Client: My target is a bacterial DUF4160 domain-containing protein: MTRLHHNRNWKIEVFGREHGIPHFHLRWPDGRASIAIETLEVIIGNPPTIIIAEAREWAEINRERLWSAWHELNRR

My starting design is a nanobody: QVQLQESGGGLVQPGGSLRLSCAASGTSSSIFYMGWYRQAPGKERELVASIRGFDRTNYAESVEGRFTISRDNVKNTLYLQMNSLKPEDTAMYYCRDFITLSWGQGTQVTVSS

Modelled complex:
Amino acid sequence: MTRLHHNRNWKIEVFGREHGIPHFHLRWPDGRASIAIETLEVIIGNPPTIIIAEAREWAEINRERLWSAWHELNRR
Amino acid sequence: QVQLQESGGGLVQPGGSLRLSCAASGTSSSIFYMGWYRQAPGKERELVASIRGFDRTNYAESVEGRFTISRDNVKNTLYLQMNSLKPEDTAMYYCRDFITLSWGQGTQVTVSS
Repeated sequence: MTRLHHNRNWKIEVFGREHGIPHFHLRWPDGRASIAIETLEVIIGNPPTIIIAEAREWAEINRERLWSAWHELNRR
Repeated sequence: QVQLQESGGGLVQPGGSLRLSCAASGTSSSIFYMGWYRQAPGKERELVASIRGFDRTNYAESVEGRFTISRDNVKNTLYLQMNSLKPEDTAMYYCRDFITLSWGQGTQVTVSS
């Protein structure tokens, strides 16, 4: 697992040994969600509107870091 | 539903300026979590500027110092002020809402001598 970003309200993490389409995990105090790296669509979970919007902006700014973390952790 | 309408594109000489507008309408027409993207021929669409909250902004390195994102909450409109334009800035420009993942139709910016 690599934590790519965090603040007081939410965190973005990428896990290894994952299956399915490339995704990252979005965590906040009351829950978690899986978000597709390519499309930024919610795969699973129900993130609050503001949190998903902020996370999507971060993800677009940091696309290379997301893809690098996914490939490094889910190699093989 | 959010509907986004871009305008303000056109033909301009290198060194010139343009201001793009993105009018947002619909049931939750908020301009607090939006960005401007561009797509040049043969390239992928890329984020050039984004705004979060009232004054939190981010810029791609290639446009920092030349482009300014802003908004007018009364008109529910997002702006991109583009100064010191270069041929490399030639692209179709789109606004996007990060809450709904909605896109506008795009407005063409062409910078040529």

How does it sit?

Consultant: Every structure and outcome here is a computed prediction, with no laboratory measurement behind it. Numbering runs sequentially along each chain, not by an antibody scheme.

The binder lies along a target helix. Its CDR1 Tyr33 rests on target Ile50, Ala53 and Glu54. In CDR2, Ser50 hydrogen-bonds to target Glu57, Arg52 forms a salt bridge with that same glutamate, and Asn58 touches target Ile61. Framework Tyr37 hydrogen-bonds to target Glu60. In CDR3, Phe98 and Ile99 make backbone hydrogen bonds to target Arg56, while Leu101 reaches a target loop at Leu40 and Glu41.

Client: The first trial is F98E/L101Y. Phe98 lies against target Ala53, Arg56 and Glu57, and Leu101 against target Leu40, Glu41 and Arg56. What does this do to affinity?

Consultant: It lowers predicted affinity sharply, so the start remains the baseline. No reliable binding pose emerges. Putting a negative charge beside target Glu57 in place of a ring is a plausible cause, though the tyrosine may contribute.

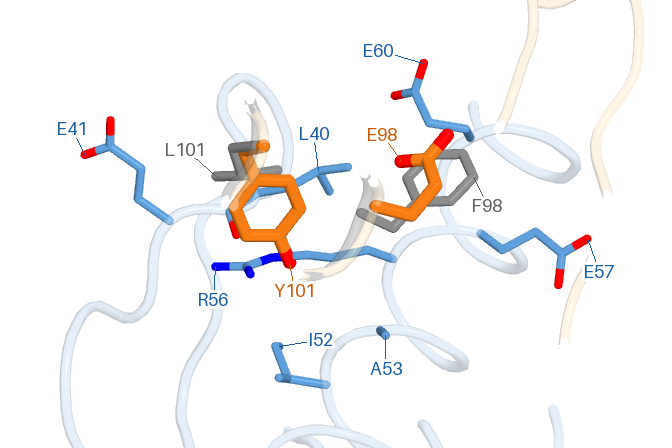
F98E/L101Y is laid onto the earlier pose near target Leu40, Ala53, Arg56 and Glu57, with old side chains gray, new ones orange and target residues blue. Dashes in these pictures mark polar contacts in a single prediction; only those that persist from model to model count as bonds in the text.

Client: Binder Phe32 has no steady contact, while Tyr33 touches target Ile50, Ala53 and Glu54. Good or bad for binding: F32L/Y33F?

Consultant: Good, by prediction, and both changes enter the baseline. Phe33 keeps the same partners, and Leu32 still has none. Losing the hydroxyl may suit the nonpolar patch at target Ile50 and Ala53, but neither change is tested alone.

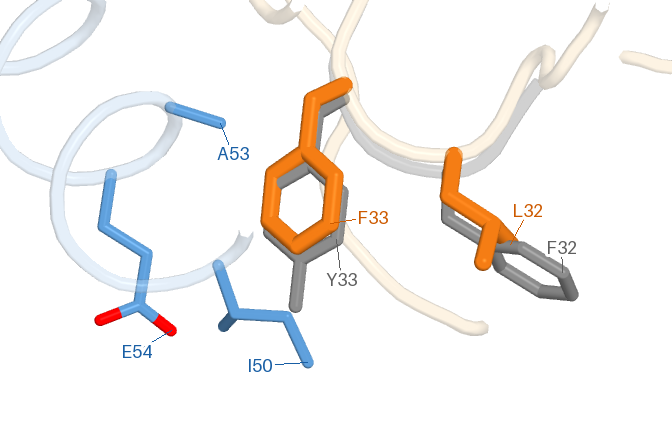
F32L/Y33F is shown with target Ile50, Ala53 and Glu54.

Client: I'm deciding whether to order S50A/L101G. Ser50 hydrogen-bonds to target Glu57, and Leu101 covers target Leu40, Glu41 and Arg56. Does it bind better or worse than the baseline?

Consultant: Far worse; predicted binding drops, and the binder has no dependable placement. Alanine lacks the hydrogen-bonding hydroxyl and glycine has no side chain to lay against the loop, so either loss could be responsible.

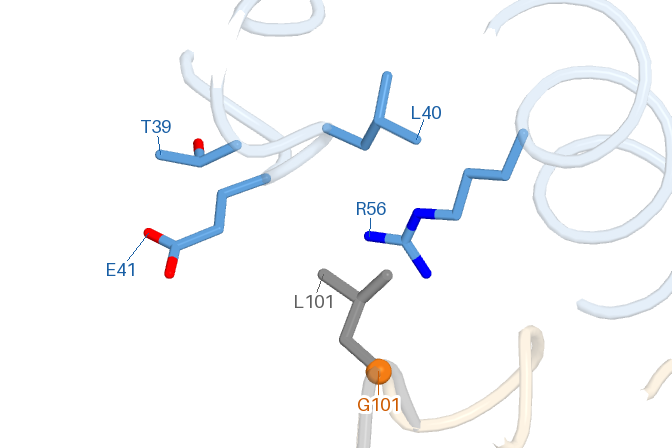
L101G is overlaid on the earlier pose beside target Thr39, Leu40, Glu41 and Arg56.

Client: Ser50 and Arg52 both engage target Glu57, and Arg52 also touches target Glu54. Explain briefly how S50G/R52K changes binding.

Consultant: It severely erodes modelled binding, leaving no trustworthy pose. Lysine preserves the positive charge, but that is evidently insufficient here. The missing serine hydroxyl, glycine's flexibility or lysine's different geometry could each matter.

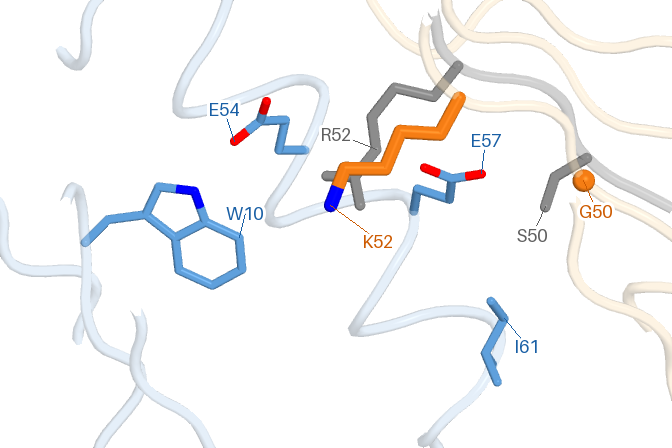
S50G/R52K appears with target Trp10, Glu54, Glu57 and Ile61.

Client: R52M replaces that arginine, which touches target Glu54 and pairs with Glu57. Tell me what it does to affinity.

Consultant: It raises predicted affinity and joins the baseline. Met52 lies across target Ala53, Glu54 and Glu57, and the binder's own Arg56 takes over the salt bridge to Glu57. Binder Phe33 loses target Glu54, and Asn58 loses target Ile61. The gain probably comes from dividing the work: methionine covers the helix while another residue supplies the charge.

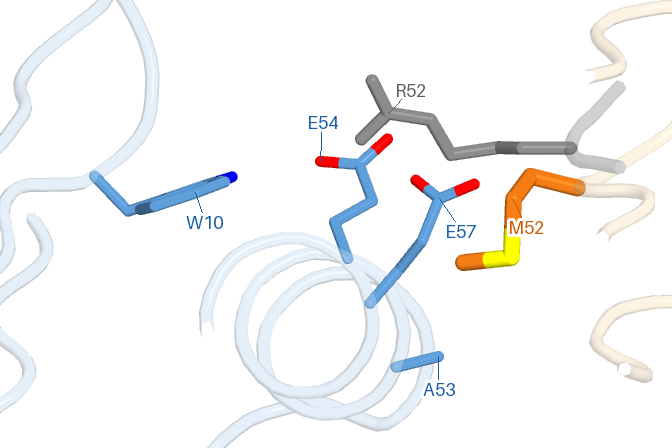
R52M is shown among target Trp10, Ala53, Glu54 and Glu57.

Client: Binder Leu32 has no stable partner, and Met52 spans target Ala53, Glu54 and Glu57. Is L32F/M52G good or bad for binding?

Consultant: Bad, in the prediction, so the baseline holds. Gly52 only grazes target Glu57, and binder Arg56 loses its salt bridge, although Phe33 regains target Glu54 and Asn58 regains target Ile61. Lost methionine packing is a likely explanation, but the reversal at position 32 could share the blame.

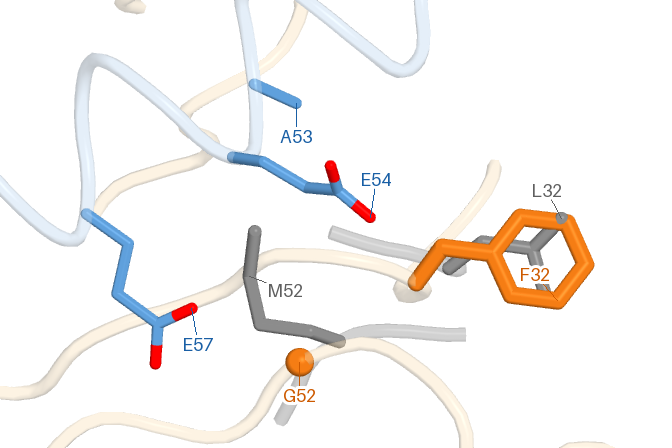
L32F/M52G is drawn with target Ala53, Glu54 and Glu57.

Client: Suppose I order G53P/L101W. Binder Gly53 makes no lasting contact, and Leu101 meets target Leu40, Glu41 and Arg56. Better or worse than the baseline?

Consultant: Far better; computed binding improves, and both changes carry forward. Trp101 rests on target Leu40 and Arg56 and hydrogen-bonds to the backbone of target Thr39. Asn58 recovers target Ile61, while Met52 loses target Ala53 and Glu54. Tryptophan's broad ring and NH donor seem suited to this loop. Pro53 has no steady contact here but may stiffen CDR2, so the credit cannot be assigned.

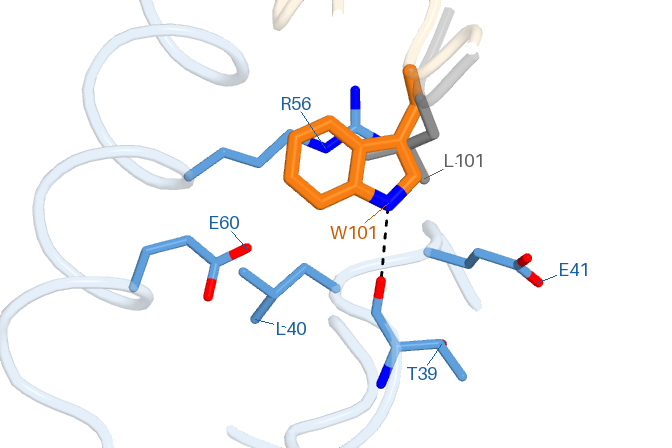
L101W is shown beside target Thr39, Leu40, Glu41, Arg56 and Glu60.

Client: Asn58 now hydrogen-bonds to target Glu57 and touches Ile61, while Phe98 covers target Ala53, Arg56 and Glu57. How does N58Q/F98L change binding?

Consultant: It greatly erodes expected binding. Gln58 merely leans on target Glu57. Leu98 keeps the backbone hydrogen bond but packs only against target Ala53. Met52 regains that alanine, while binder Arg56 loses its salt bridge. Together, the changes appear to loosen the contacts around target Glu57.

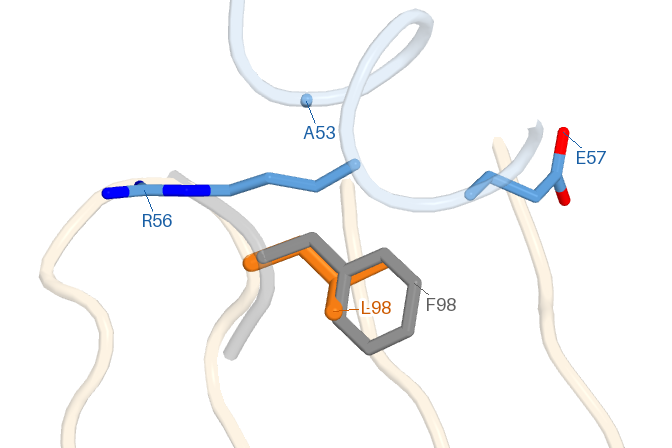
F98L appears with target Ala53, Arg56 and Glu57.

Client: Phe33 sits on target Ile50 and Ala53. What does F33M do to affinity?

Consultant: It raises computed affinity, giving a new baseline. Met33 keeps both partners, and Met52 again reaches target Ala53 and Glu54. A flexible nonpolar chain may fit this patch while leaving its neighbour more room than a ring does.

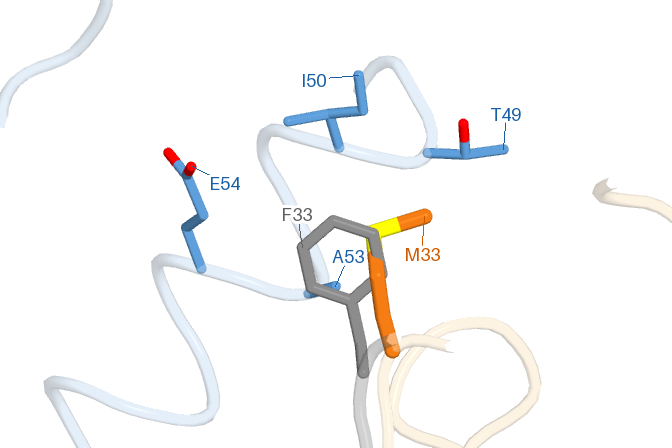
F33M is shown with target Thr49, Ile50, Ala53 and Glu54.

Client: Ile99 touches target Thr49, and its backbone bonds to target Arg56. Good or bad for binding: I99V?

Consultant: Neither; predicted binding is about the same, and the baseline keeps isoleucine. Val99 makes both contacts, suggesting that isoleucine's extra carbon adds little.

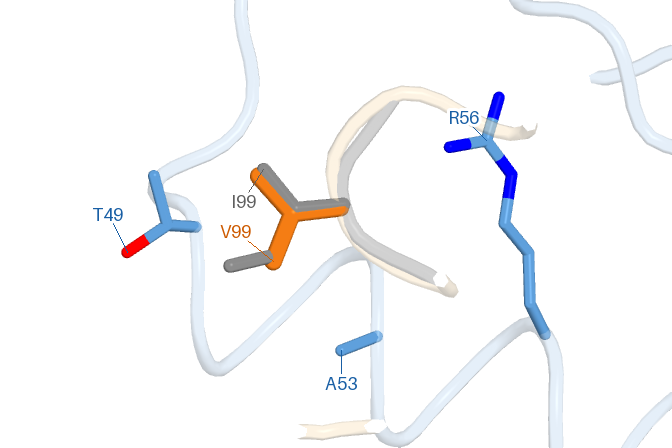
I99V is drawn beside target Thr49, Ala53 and Arg56.

Client: I'm considering N58Q/F98I. Asn58 touches target Ile61, and Phe98 lies over target Ala53, Arg56 and Glu57. Would it bind better or worse?

Consultant: Much worse, by prediction, with no convincing pose. Branched isoleucine may be a poor substitute for the flat ring. However, this trial and the Leu98 one both include N58Q, so glutamine could be at fault too.

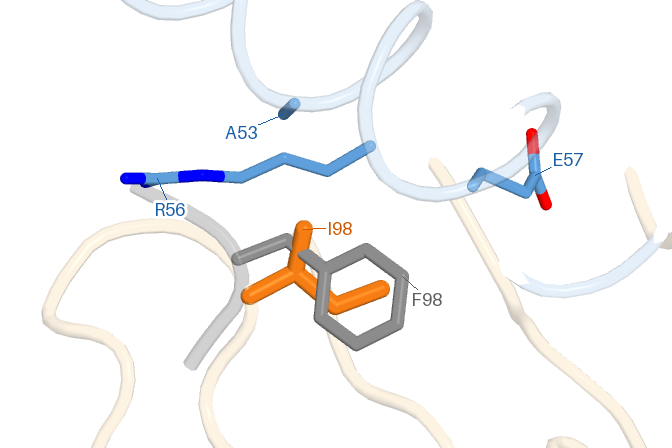
F98I is shown against target Ala53, Arg56 and Glu57.

Client: Met52 contacts target Ala53, Glu54 and Glu57, while CDR3 Arg96 just brushes target Glu60. How does M52W/R96H change binding?

Consultant: It erodes modelled binding heavily, and the binder's position becomes uncertain. Tryptophan may crowd the helix, or losing arginine may remove a helpful charge near target Glu60. The pair cannot distinguish these possibilities.

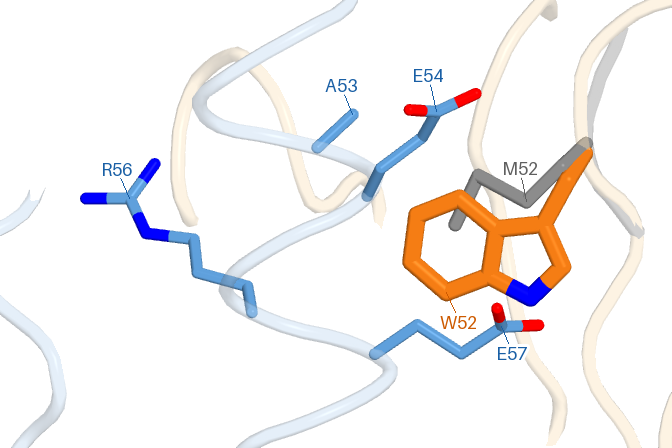
M52W is placed on the earlier pose near target Ala53, Glu54, Arg56 and Glu57.

Client: The binder's Arg56, in CDR2, forms a salt bridge with target Glu57. Tell me what R56Y does to affinity.

Consultant: It lowers predicted affinity steeply. Tyr56 finds no steady partner, and Phe98 stops packing against the target's Arg56. As a single change, this is good evidence that the charge pair matters, and it may also help seat CDR3.

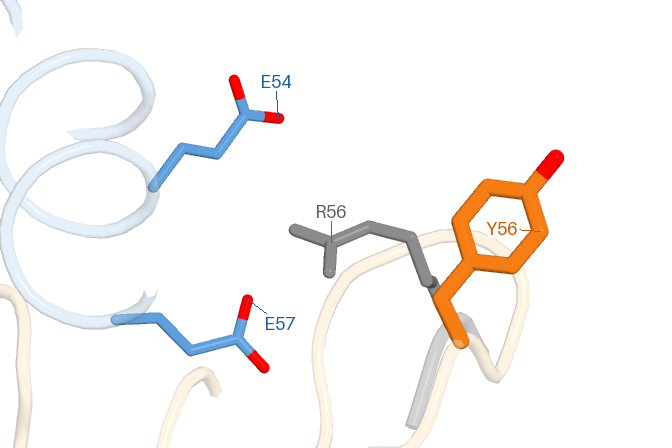
The binder's R56Y change appears with target Glu54 and Glu57.

Client: Met52 and Phe98 share target Ala53 and Glu57, and touch target Glu54 and Arg56 respectively. Is M52L/F98M good or bad?

Consultant: Very bad for computed binding. Met98 keeps the ring's partners, but Leu52 misses target Ala53. Binder Arg56 switches from target Glu57 to Glu54, and Trp101 loses a contact with target Glu60. Binder Met33 gains target Thr49, and binder Leu47 gains Glu60. The interface seems to shift, though these contacts don't fully explain so large a drop.

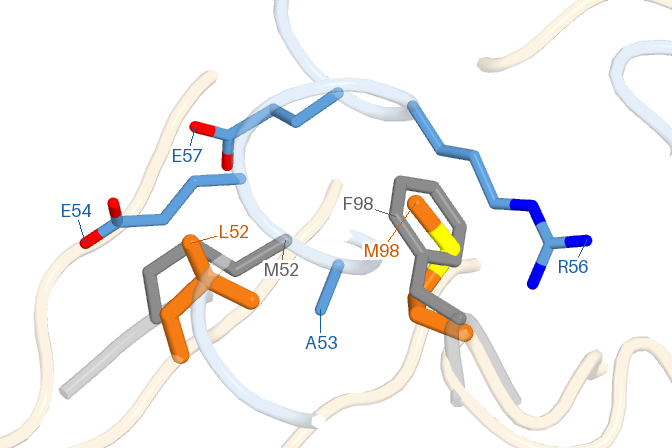
M52L/F98M is shown with target Ala53, Glu54, Arg56 and Glu57.

Client: What if I order F98D, replacing the ring on target Ala53, Arg56 and Glu57? Better or worse than the baseline?

Consultant: Far worse; expected binding drops, and no reliable pose remains. Although target Arg56 is positive, aspartate gives up the ring's packing surface and probably faces repulsion from target Glu57. That agrees with the earlier trial containing glutamate here.

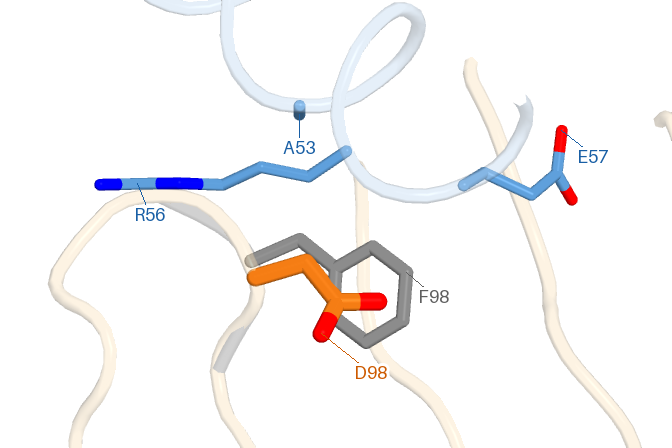
F98D is laid onto the earlier pose beside target Ala53, Arg56 and Glu57.

Client: Binder Ser50 and Arg56 hold target Glu57 through a hydrogen bond and a salt bridge. Explain briefly how S50A/R56F changes binding.

Consultant: It strongly erodes predicted binding, with no well-defined complex. Neither replacement offers the carboxylate a polar partner. Replacing binder Arg56 alone is already costly, so the serine's share remains unknown.

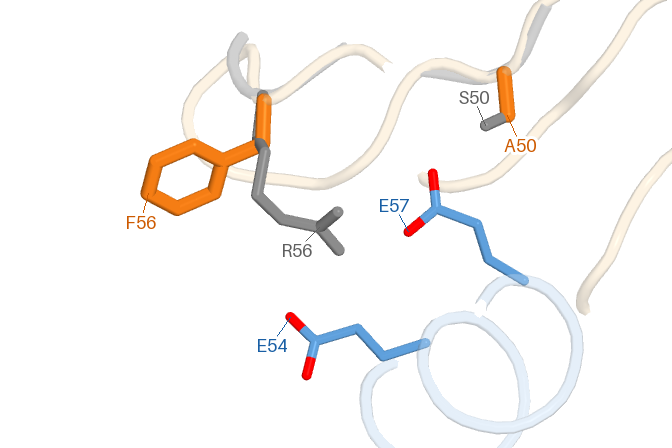
S50A/R56F is overlaid on the earlier pose with target Glu54 and Glu57.

Client: Binder Ile51, in CDR2, has no consistent target contact, and Arg96 only skims target Glu60. What does I51T/R96Y do to affinity?

Consultant: It lowers modelled affinity greatly, leaving no credible pose, and the baseline stands. Direct contacts explain little here. Ile51 may support the nanobody's fold, or Arg96 may contribute charge or shape CDR3.

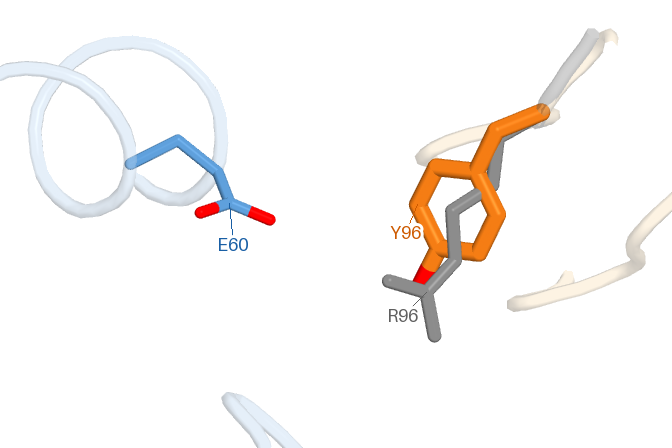
R96Y is placed on the earlier pose near target Glu60.

Client: Which design is best overall?

Consultant: The one carrying F32L/Y33M/R52M/G53P/L101W. It is predicted to bind far better than the start, through a confidently modelled interface in which Pro53 also touches target Ile50. Its sequence is: QVQLQESGGGLVQPGGSLRLSCAASGTSSSILMMGWYRQAPGKERELVASIMPFDRTNYAESVEGRFTISRDNVKNTLYLQMNSLKPEDTAMYYCRDFITWSWGQGTQVTVSS

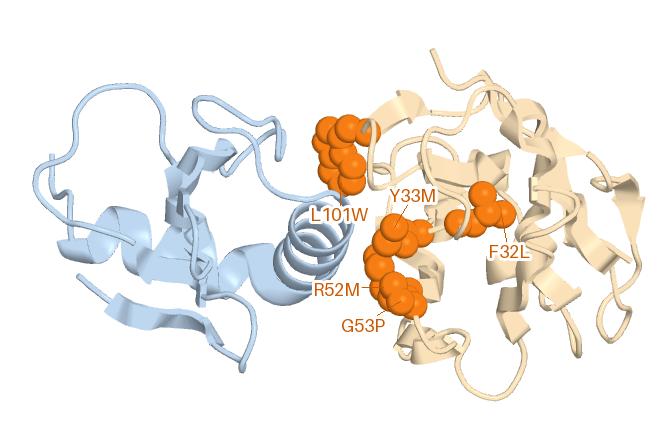
The whole final complex shows the target in pale blue and the binder in pale orange, with side chains that differ from the start as orange spheres.

Client: What does this target want from a binder?

Consultant: The predictions favor nonpolar cover along the helix, with polar partners for its glutamates. Flexible methionines suit binder positions 33 and 52, over target Ile50, Ala53 and Glu54. Target Glu57 is best served by binder Arg56, alongside Ser50, while binder Tyr37, never varied, bonds to target Glu60 and Asn58 touches target Ile61.

In CDR3, they favor phenylalanine at 98 and either isoleucine or valine at 99, preserving the backbone bonds to target Arg56. Tryptophan at 101 adds a hydrogen bond to the target loop, though its benefit is seen only together with Pro53.

They argue most directly against an acidic residue at binder position 98 and against trading binder Arg56 for an aromatic ring. Other replacements for Phe98, glycine at 52 or 101, and changes to Ser50, Asn58 or Arg96 also fare poorly, but are tried only in pairs, so those warnings are less certain.